The target is a HIT domain-containing protein.

Target sequence: MSCIFCKIVAGEIPCHKVFEDENLLAFLDIHPCNPGHTLVIPKQHFENLLETPAVVVLQLMNGVHTLAPRVVAAVGAHGFNLGVNTGPASGQVIMHTHAHIIPRFEHDGLVHWPTKEMTSDELHQITLKICKGI

Starting binder sequence: NYYEGYSREERLEKIYELMEELFRELEYLLKNKEYIDRMDEGLFEYYYEYMVYLLSYLSEEEVEEIFEYLEENYDKDAVEELRERYEEQ

Every structure here is computed, and every outcome comes from comparing predicted interfaces rather than from measurement.

Q: Round 1 makes the edit G42R in the binder's second helix, where Gly42 only grazes the target's Val93. What does a long side chain do here?

A: The modelled interface improves, and G42R becomes part of the incumbent. Arg42 lies against the target's Gly91 and Val93, probably covering loop surface that glycine cannot reach.

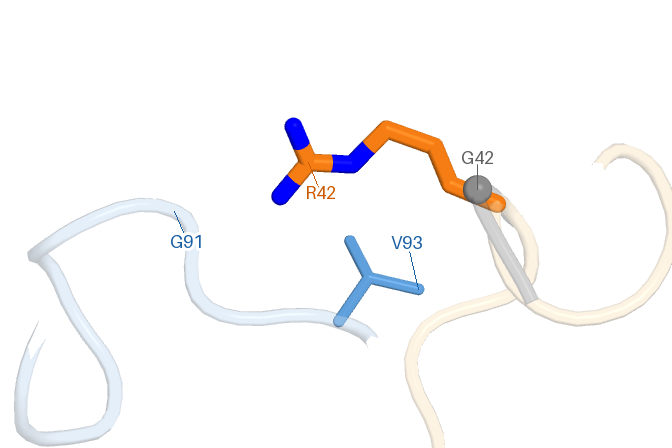
G42R beside the target's Gly91 and Val93, with the old side chain in gray, the new one in orange and target residues in blue. Dashes in these pictures mark polar contacts in a single prediction; the description keeps to bonds found in a majority of the models.

Q: Round 2 tries L22D. The binder's Leu22, in the first helix, rests on the target's Lys7 and Ile13. How does aspartate compare?

A: The edit is predicted to diminish binding sharply and is dropped. The binder can no longer be placed with confidence. Although aspartate might pair with Lys7, this site apparently needs nonpolar contact with Ile13 and the hydrocarbon stem of the lysine.

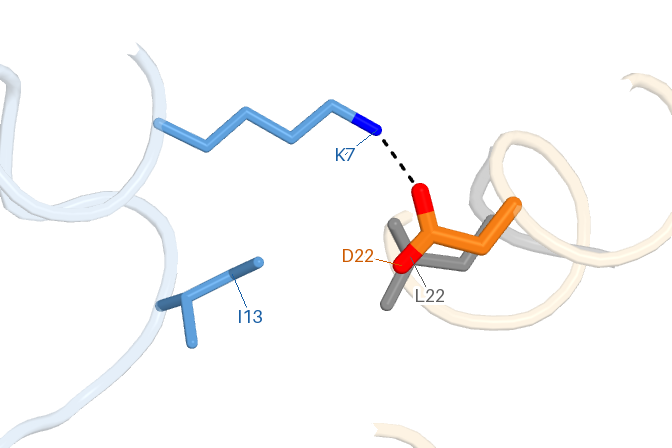
L22D with the target's Lys7 and Ile13.

Q: The binder's Glu25, also in the first helix, touches and hydrogen-bonds to the target's Ser2 and forms a salt bridge with its Lys7. What happens when round 3 shortens it with E25D?

A: The modelled interface deteriorates, so the incumbent keeps Glu25. Asp25 still bonds to Ser2 and now touches the target's Met1, but the salt bridge is gone. The shorter acid probably cannot reach Lys7, and nothing in this variant appears to make up for that.

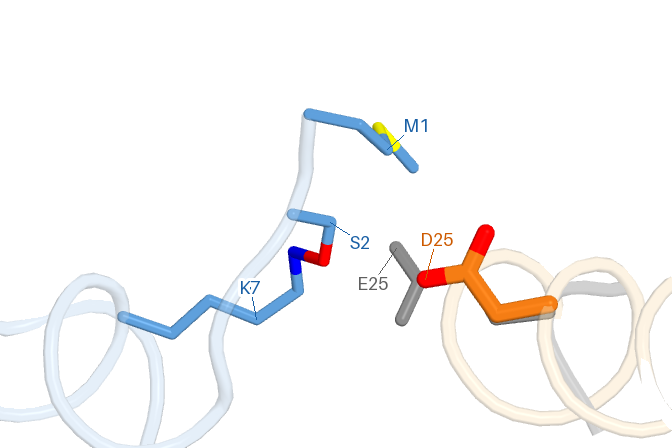
E25D with the target's Met1, Ser2 and Lys7.

Q: Round 4 brings K31S to the binder's first helix, where Lys31 has no lasting contact with the target. Does its charge matter?

A: Predicted binding is essentially unchanged, and the edit is not kept. Ser31 makes no lasting contact either, which suggests that the position lies outside the interface.

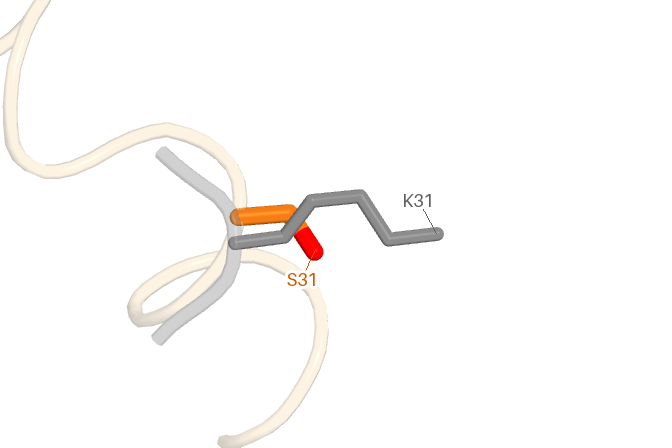
K31S, with no target residue near enough to be drawn.

Q: In the first helix, the binder's Leu18 leans on the target's Lys7, Glu12 and Ile13. What follows from L18V in round 5?

A: This edit is predicted to boost binding and joins G42R in the incumbent. Val18 stays against Glu12 and Ile13 but leaves Lys7. A compact nonpolar group may fit more comfortably here, though the contacts alone do not explain the gain.

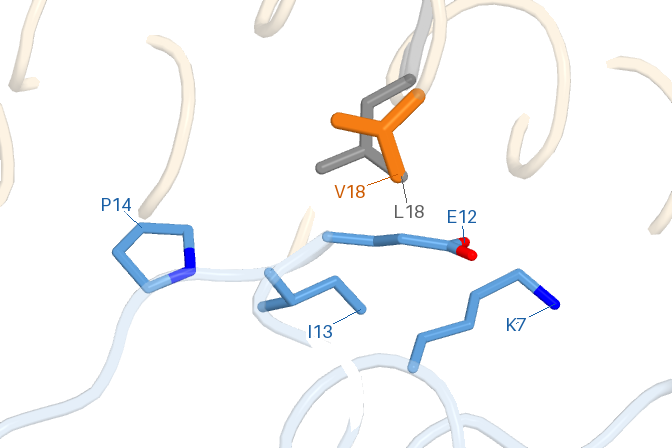
L18V with the target's Lys7, Glu12, Ile13 and Pro14.

Q: Round 6 tests E4D in the binder's opening loop, where Glu4 does not steadily engage the target. Is there an effect?

A: The modelled interface holds level, and the incumbent stands. Asp4 has the same charge and also lacks a steady partner, so there is presumably little to gain or lose.

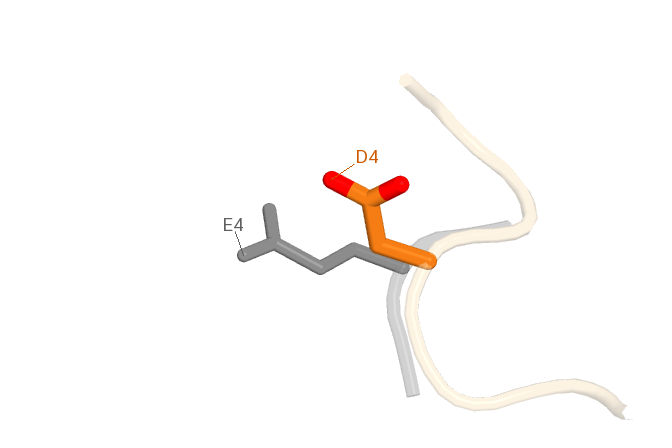
E4D, with no target residue within drawing range.

Q: Round 7 combines Y2I/E25D/E49G. In the binder's opening loop, Tyr2 hydrogen-bonds to the backbone of the target's Gly11 and sits on Pro14. The binder's Glu25 holds the target's Ser2 and Lys7, while Glu49, in the second helix, touches and hydrogen-bonds to the target's His31. How does the set fare?

A: The modelled interface improves, and all three edits enter the incumbent. Ile2 gives up the Gly11 bond and lies across Ile13 and Pro14. Asp25 again loses Lys7, but touches Met1 and bonds to both the side chain and backbone of Ser2. Gly49 only brushes the target's Ile30 and His31.

Other contacts shift too. The binder's Leu29 meets Met1, its Asp40 meets Val93, and its Glu45 gains a backbone hydrogen bond with His31. Meanwhile, its Tyr3 leaves Pro14, Arg42 no longer packs against Gly91, and Tyr53 leaves Ile30. The binder seems to settle differently, but no single edit can take the credit. Since E25D alone was unfavorable, it may be either helped or outweighed by its companions.

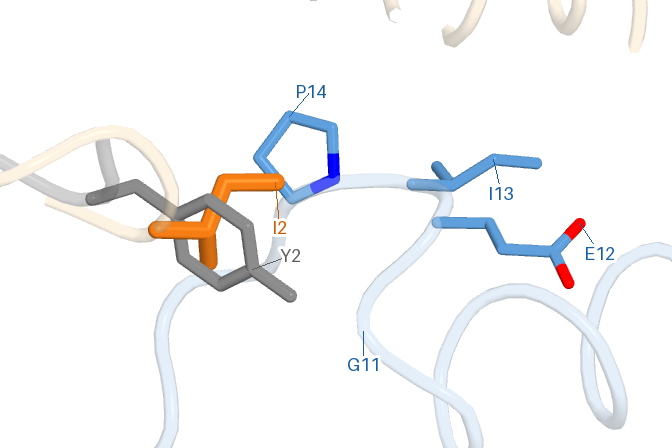
Y2I with the target's Gly11, Glu12, Ile13 and Pro14, the old binder laid onto the new pose.

Q: The binder's Tyr47, in the second helix, presses on the target's Ile4. What does Y47E do in round 8?

A: The modelled interface deteriorates badly, and Tyr47 stays. Glu47 still touches Ile4, but a charged, flexible side chain is probably a poor substitute for a broad ring against this nonpolar residue. A contact can persist while its chemistry becomes unsuitable.

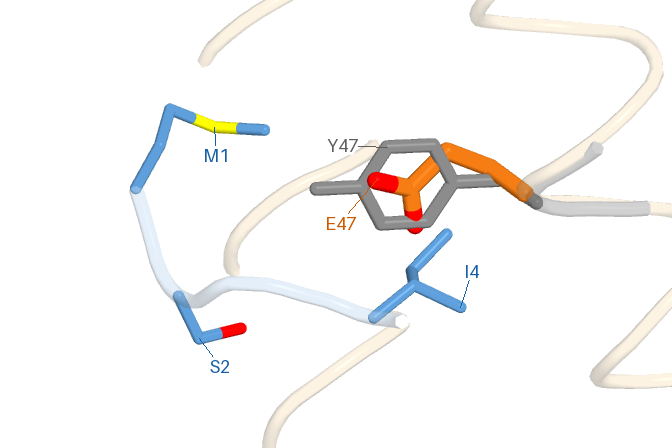
Y47E with the target's Met1, Ser2 and Ile4.

Q: Round 9 removes another second-helix ring with Y53A. The binder's Tyr53 covers the target's Pro14, Cys15 and His16, and hydrogen-bonds to His16. How much does it contribute?

A: Predicted binding hardly moves, and the incumbent is retained. Ala53 keeps only a faint contact with Pro14. Elsewhere, the binder's Lys14 forms a salt bridge with the target's Glu12 as Val18 loses touch with that residue. The new pairing may offset the loss, or Tyr53 may matter less than its contacts suggest.

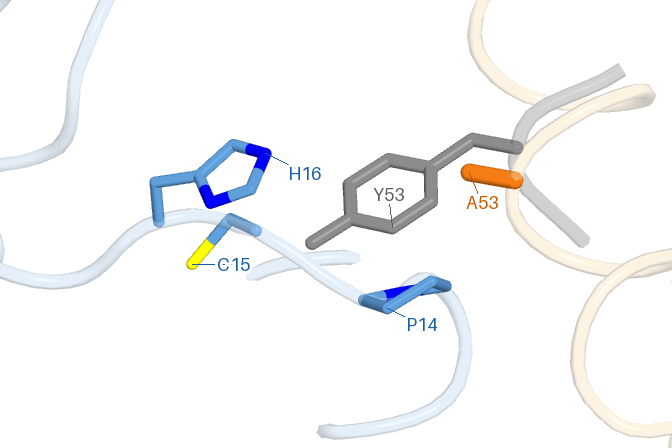
Y53A with the target's Pro14, Cys15 and His16.

Q: Next door, the binder's Leu54 also rests on the target's Pro14. What comes of L54K in round 10?

A: A steep fall in binding is predicted, with no reliable placement of the binder, and the edit is discarded. Lysine likely brings a charge into a sheltered, nonpolar spot against the proline ring, where it would have little access to water.

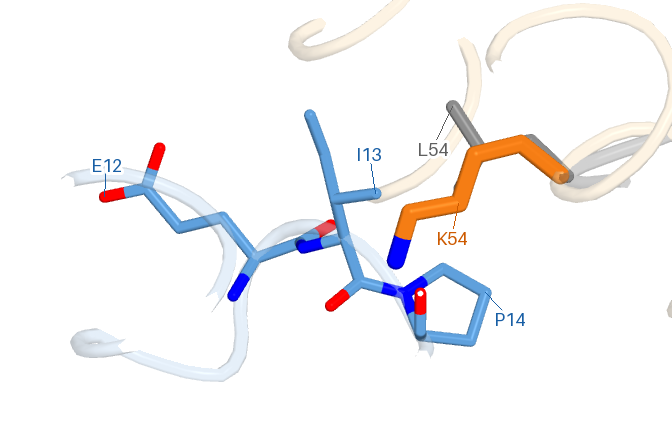
L54K with the target's Glu12, Ile13 and Pro14, the variant laid onto the earlier design's pose.

Q: Round 11 tries L43Y in the second helix, where the binder's Leu43 just skims the target's Val93 and Ile94. What does a larger side chain bring?

A: It is predicted to diminish binding, so Leu43 remains. Tyr43 makes fuller contact with both target residues, which does not explain the decline. Its bulk or polar tip may be awkward to accommodate.

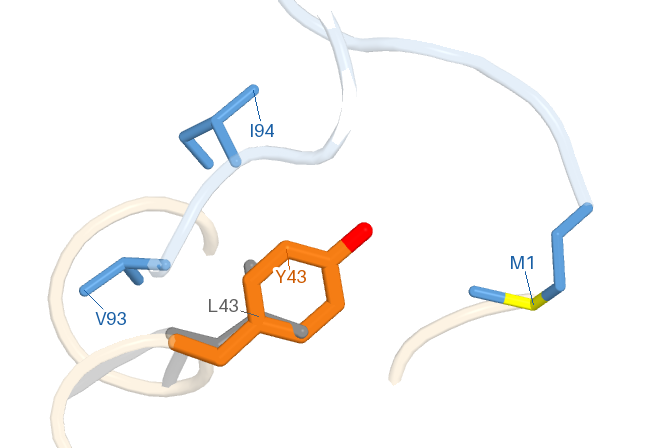
L43Y with the target's Met1, Val93 and Ile94.

Q: Round 12 applies Y28E/K33E/M51G. The binder's Tyr28 lies on the target's Met1. Its Lys33, also in the first helix, and Met51, in the second, have no regular target partners. What is the combined effect?

A: The modelled interface deteriorates, and none of the edits is carried forward. Glu28 scarcely reaches Met1, while Glu33 and Gly51 remain without partners. The binder's Lys14 gains contact with the target's Glu12, but its Leu22 comes away from Lys7 and Ile13. Glycine within a helix could loosen the binder's fold, though this round cannot separate the three edits.

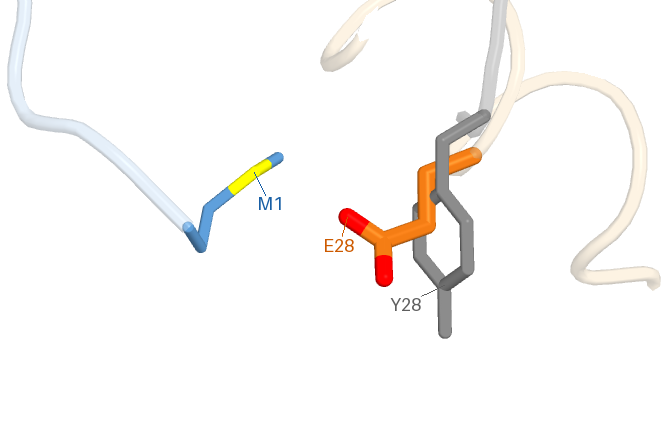
Y28E with the target's Met1.

Q: Round 13 tests E4D/L26M/Y28E. Of the binder's old residues, Tyr28 touches the target's Met1, while Glu4 in the loop and Leu26 in the first helix have no steady target contacts. Where does this set land?

A: The modelled interface is about the same, and the incumbent carries on. None of the new residues holds a contact with the target. The Tyr28 contact with Met1 therefore looks dispensable, which points toward K33E, M51G or the combination as the trouble in round 12.

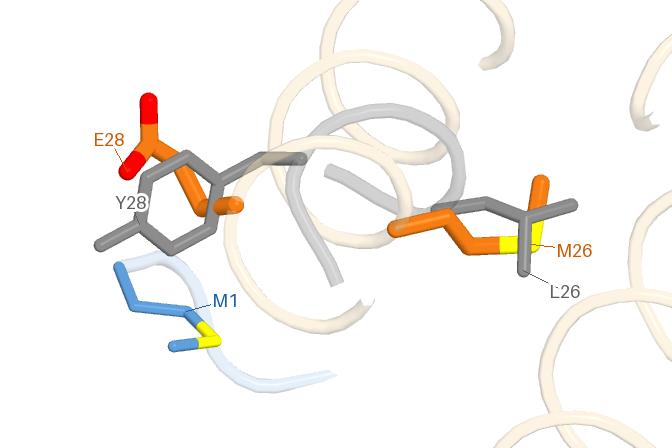
Y28E and L26M, shown with the target's Met1.

Q: The binder's Tyr50, in the second helix, nestles among the target's Ile4, Ile8, Ile13 and Ile30. What happens when Y50F removes its hydroxyl in round 14?

A: Predicted binding diminishes, and Tyr50 is kept. Phe50 touches the same isoleucines, while the target's Glu12 trades contact with the binder's Val18 for its Lys14. These changes offer no clear cause. The hydroxyl may help seat the ring, even in such nonpolar surroundings.

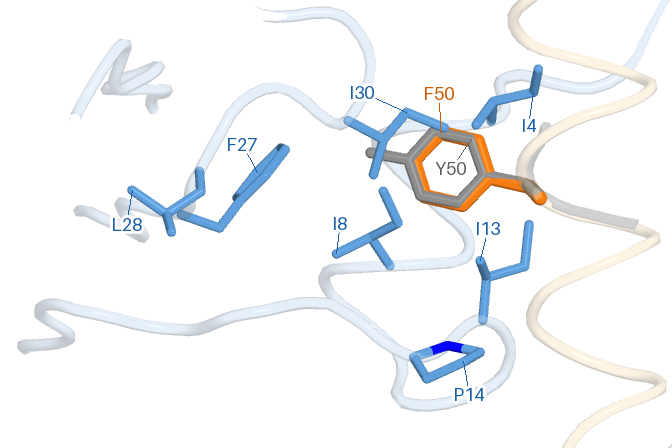
Y50F with the target's Ile4, Ile8, Ile13, Pro14, Phe27, Leu28 and Ile30.

Q: Round 15 makes E45S in the second helix. The binder's Glu45 lies against the target's His31 and bonds to it through the backbone. How does serine do?

A: There is no appreciable change in the modelled interface, and the edit is left out. Ser45 preserves the backbone bond and replaces the packing with a further hydrogen bond to His31. The exchange appears even, perhaps because the backbone interaction is available to either residue.

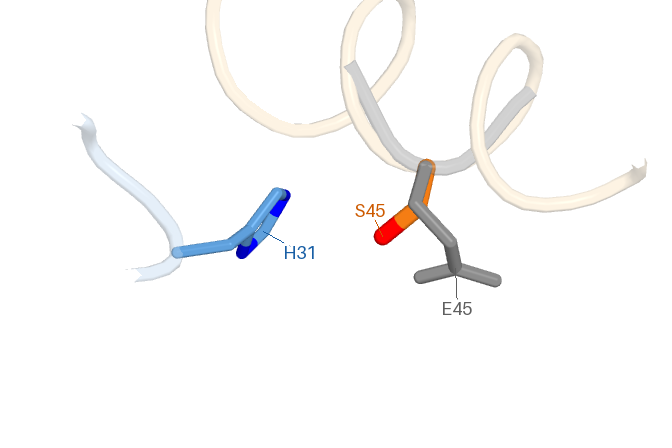
E45S with the target's His31.

Q: Round 16 tries Y3F in the binder's opening loop, where Tyr3 makes only glancing contact with the target's Glu12. What does losing this hydroxyl do?

A: The modelled interface deteriorates severely, and the incumbent keeps Tyr3. Phe3 moves onto the target's Pro14, and the binder's Ile2 reaches His16. The binder's Val18 swaps Glu12 for Pro14, its Leu22 swaps Lys7 for Ile4, and its Asp25 loses the bond to the Ser2 backbone. The more hydrophobic ring may draw the binder into a less favorable position.

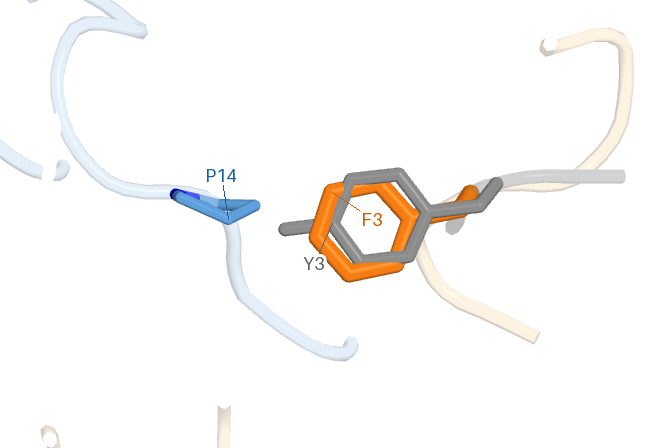
Y3F with the target's Pro14, the old binder laid onto the new pose.

The best design overall is the incumbent from round 7, carrying Y2I/L18V/E25D/G42R/E49G. Its interface is modelled with confidence, and it is predicted to bind far better than the starting design.

Final binder sequence: NIYEGYSREERLEKIYEVMEELFRDLEYLLKNKEYIDRMDERLFEYYYGYMVYLLSYLSEEEVEEIFEYLEENYDKDAVEELRERYEEQ

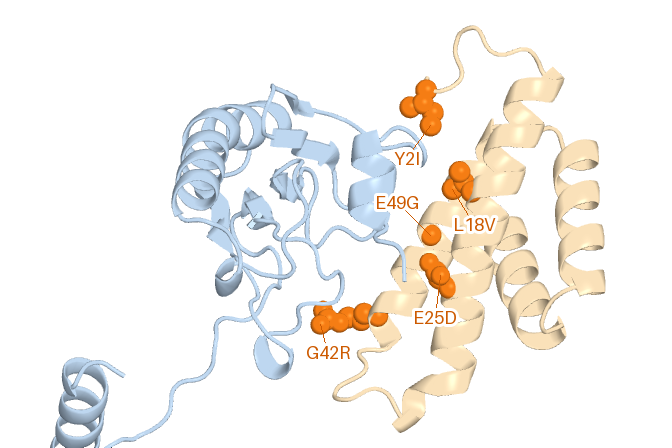
The whole final complex, with the target in pale blue, the binder in pale orange and side chains that differ from the start as orange spheres.

The predictions favor a binder that covers this target's nonpolar patch of Ile4, Ile8, Ile13, Pro14 and Ile30. The binder's Leu22, Tyr47 and Leu54 appear to carry much of the interface and call for nonpolar or aromatic side chains, while Tyr50 suits the isoleucine cluster better than phenylalanine does. Compact valine is preferred to leucine at binder position 18, and arginine to glycine at position 42, beside the target's Gly91 and Val93. The binder's Ile2, Asp25 and Gly49 are supported only as a set.

Binder positions 4, 26, 28, 31, 45 and 53 tolerate the edits tried. The modelling argues against charges at positions 22, 47 and 54, tyrosine at position 43, shortening Glu25 on its own, and removing the hydroxyl from Tyr3 or Tyr50.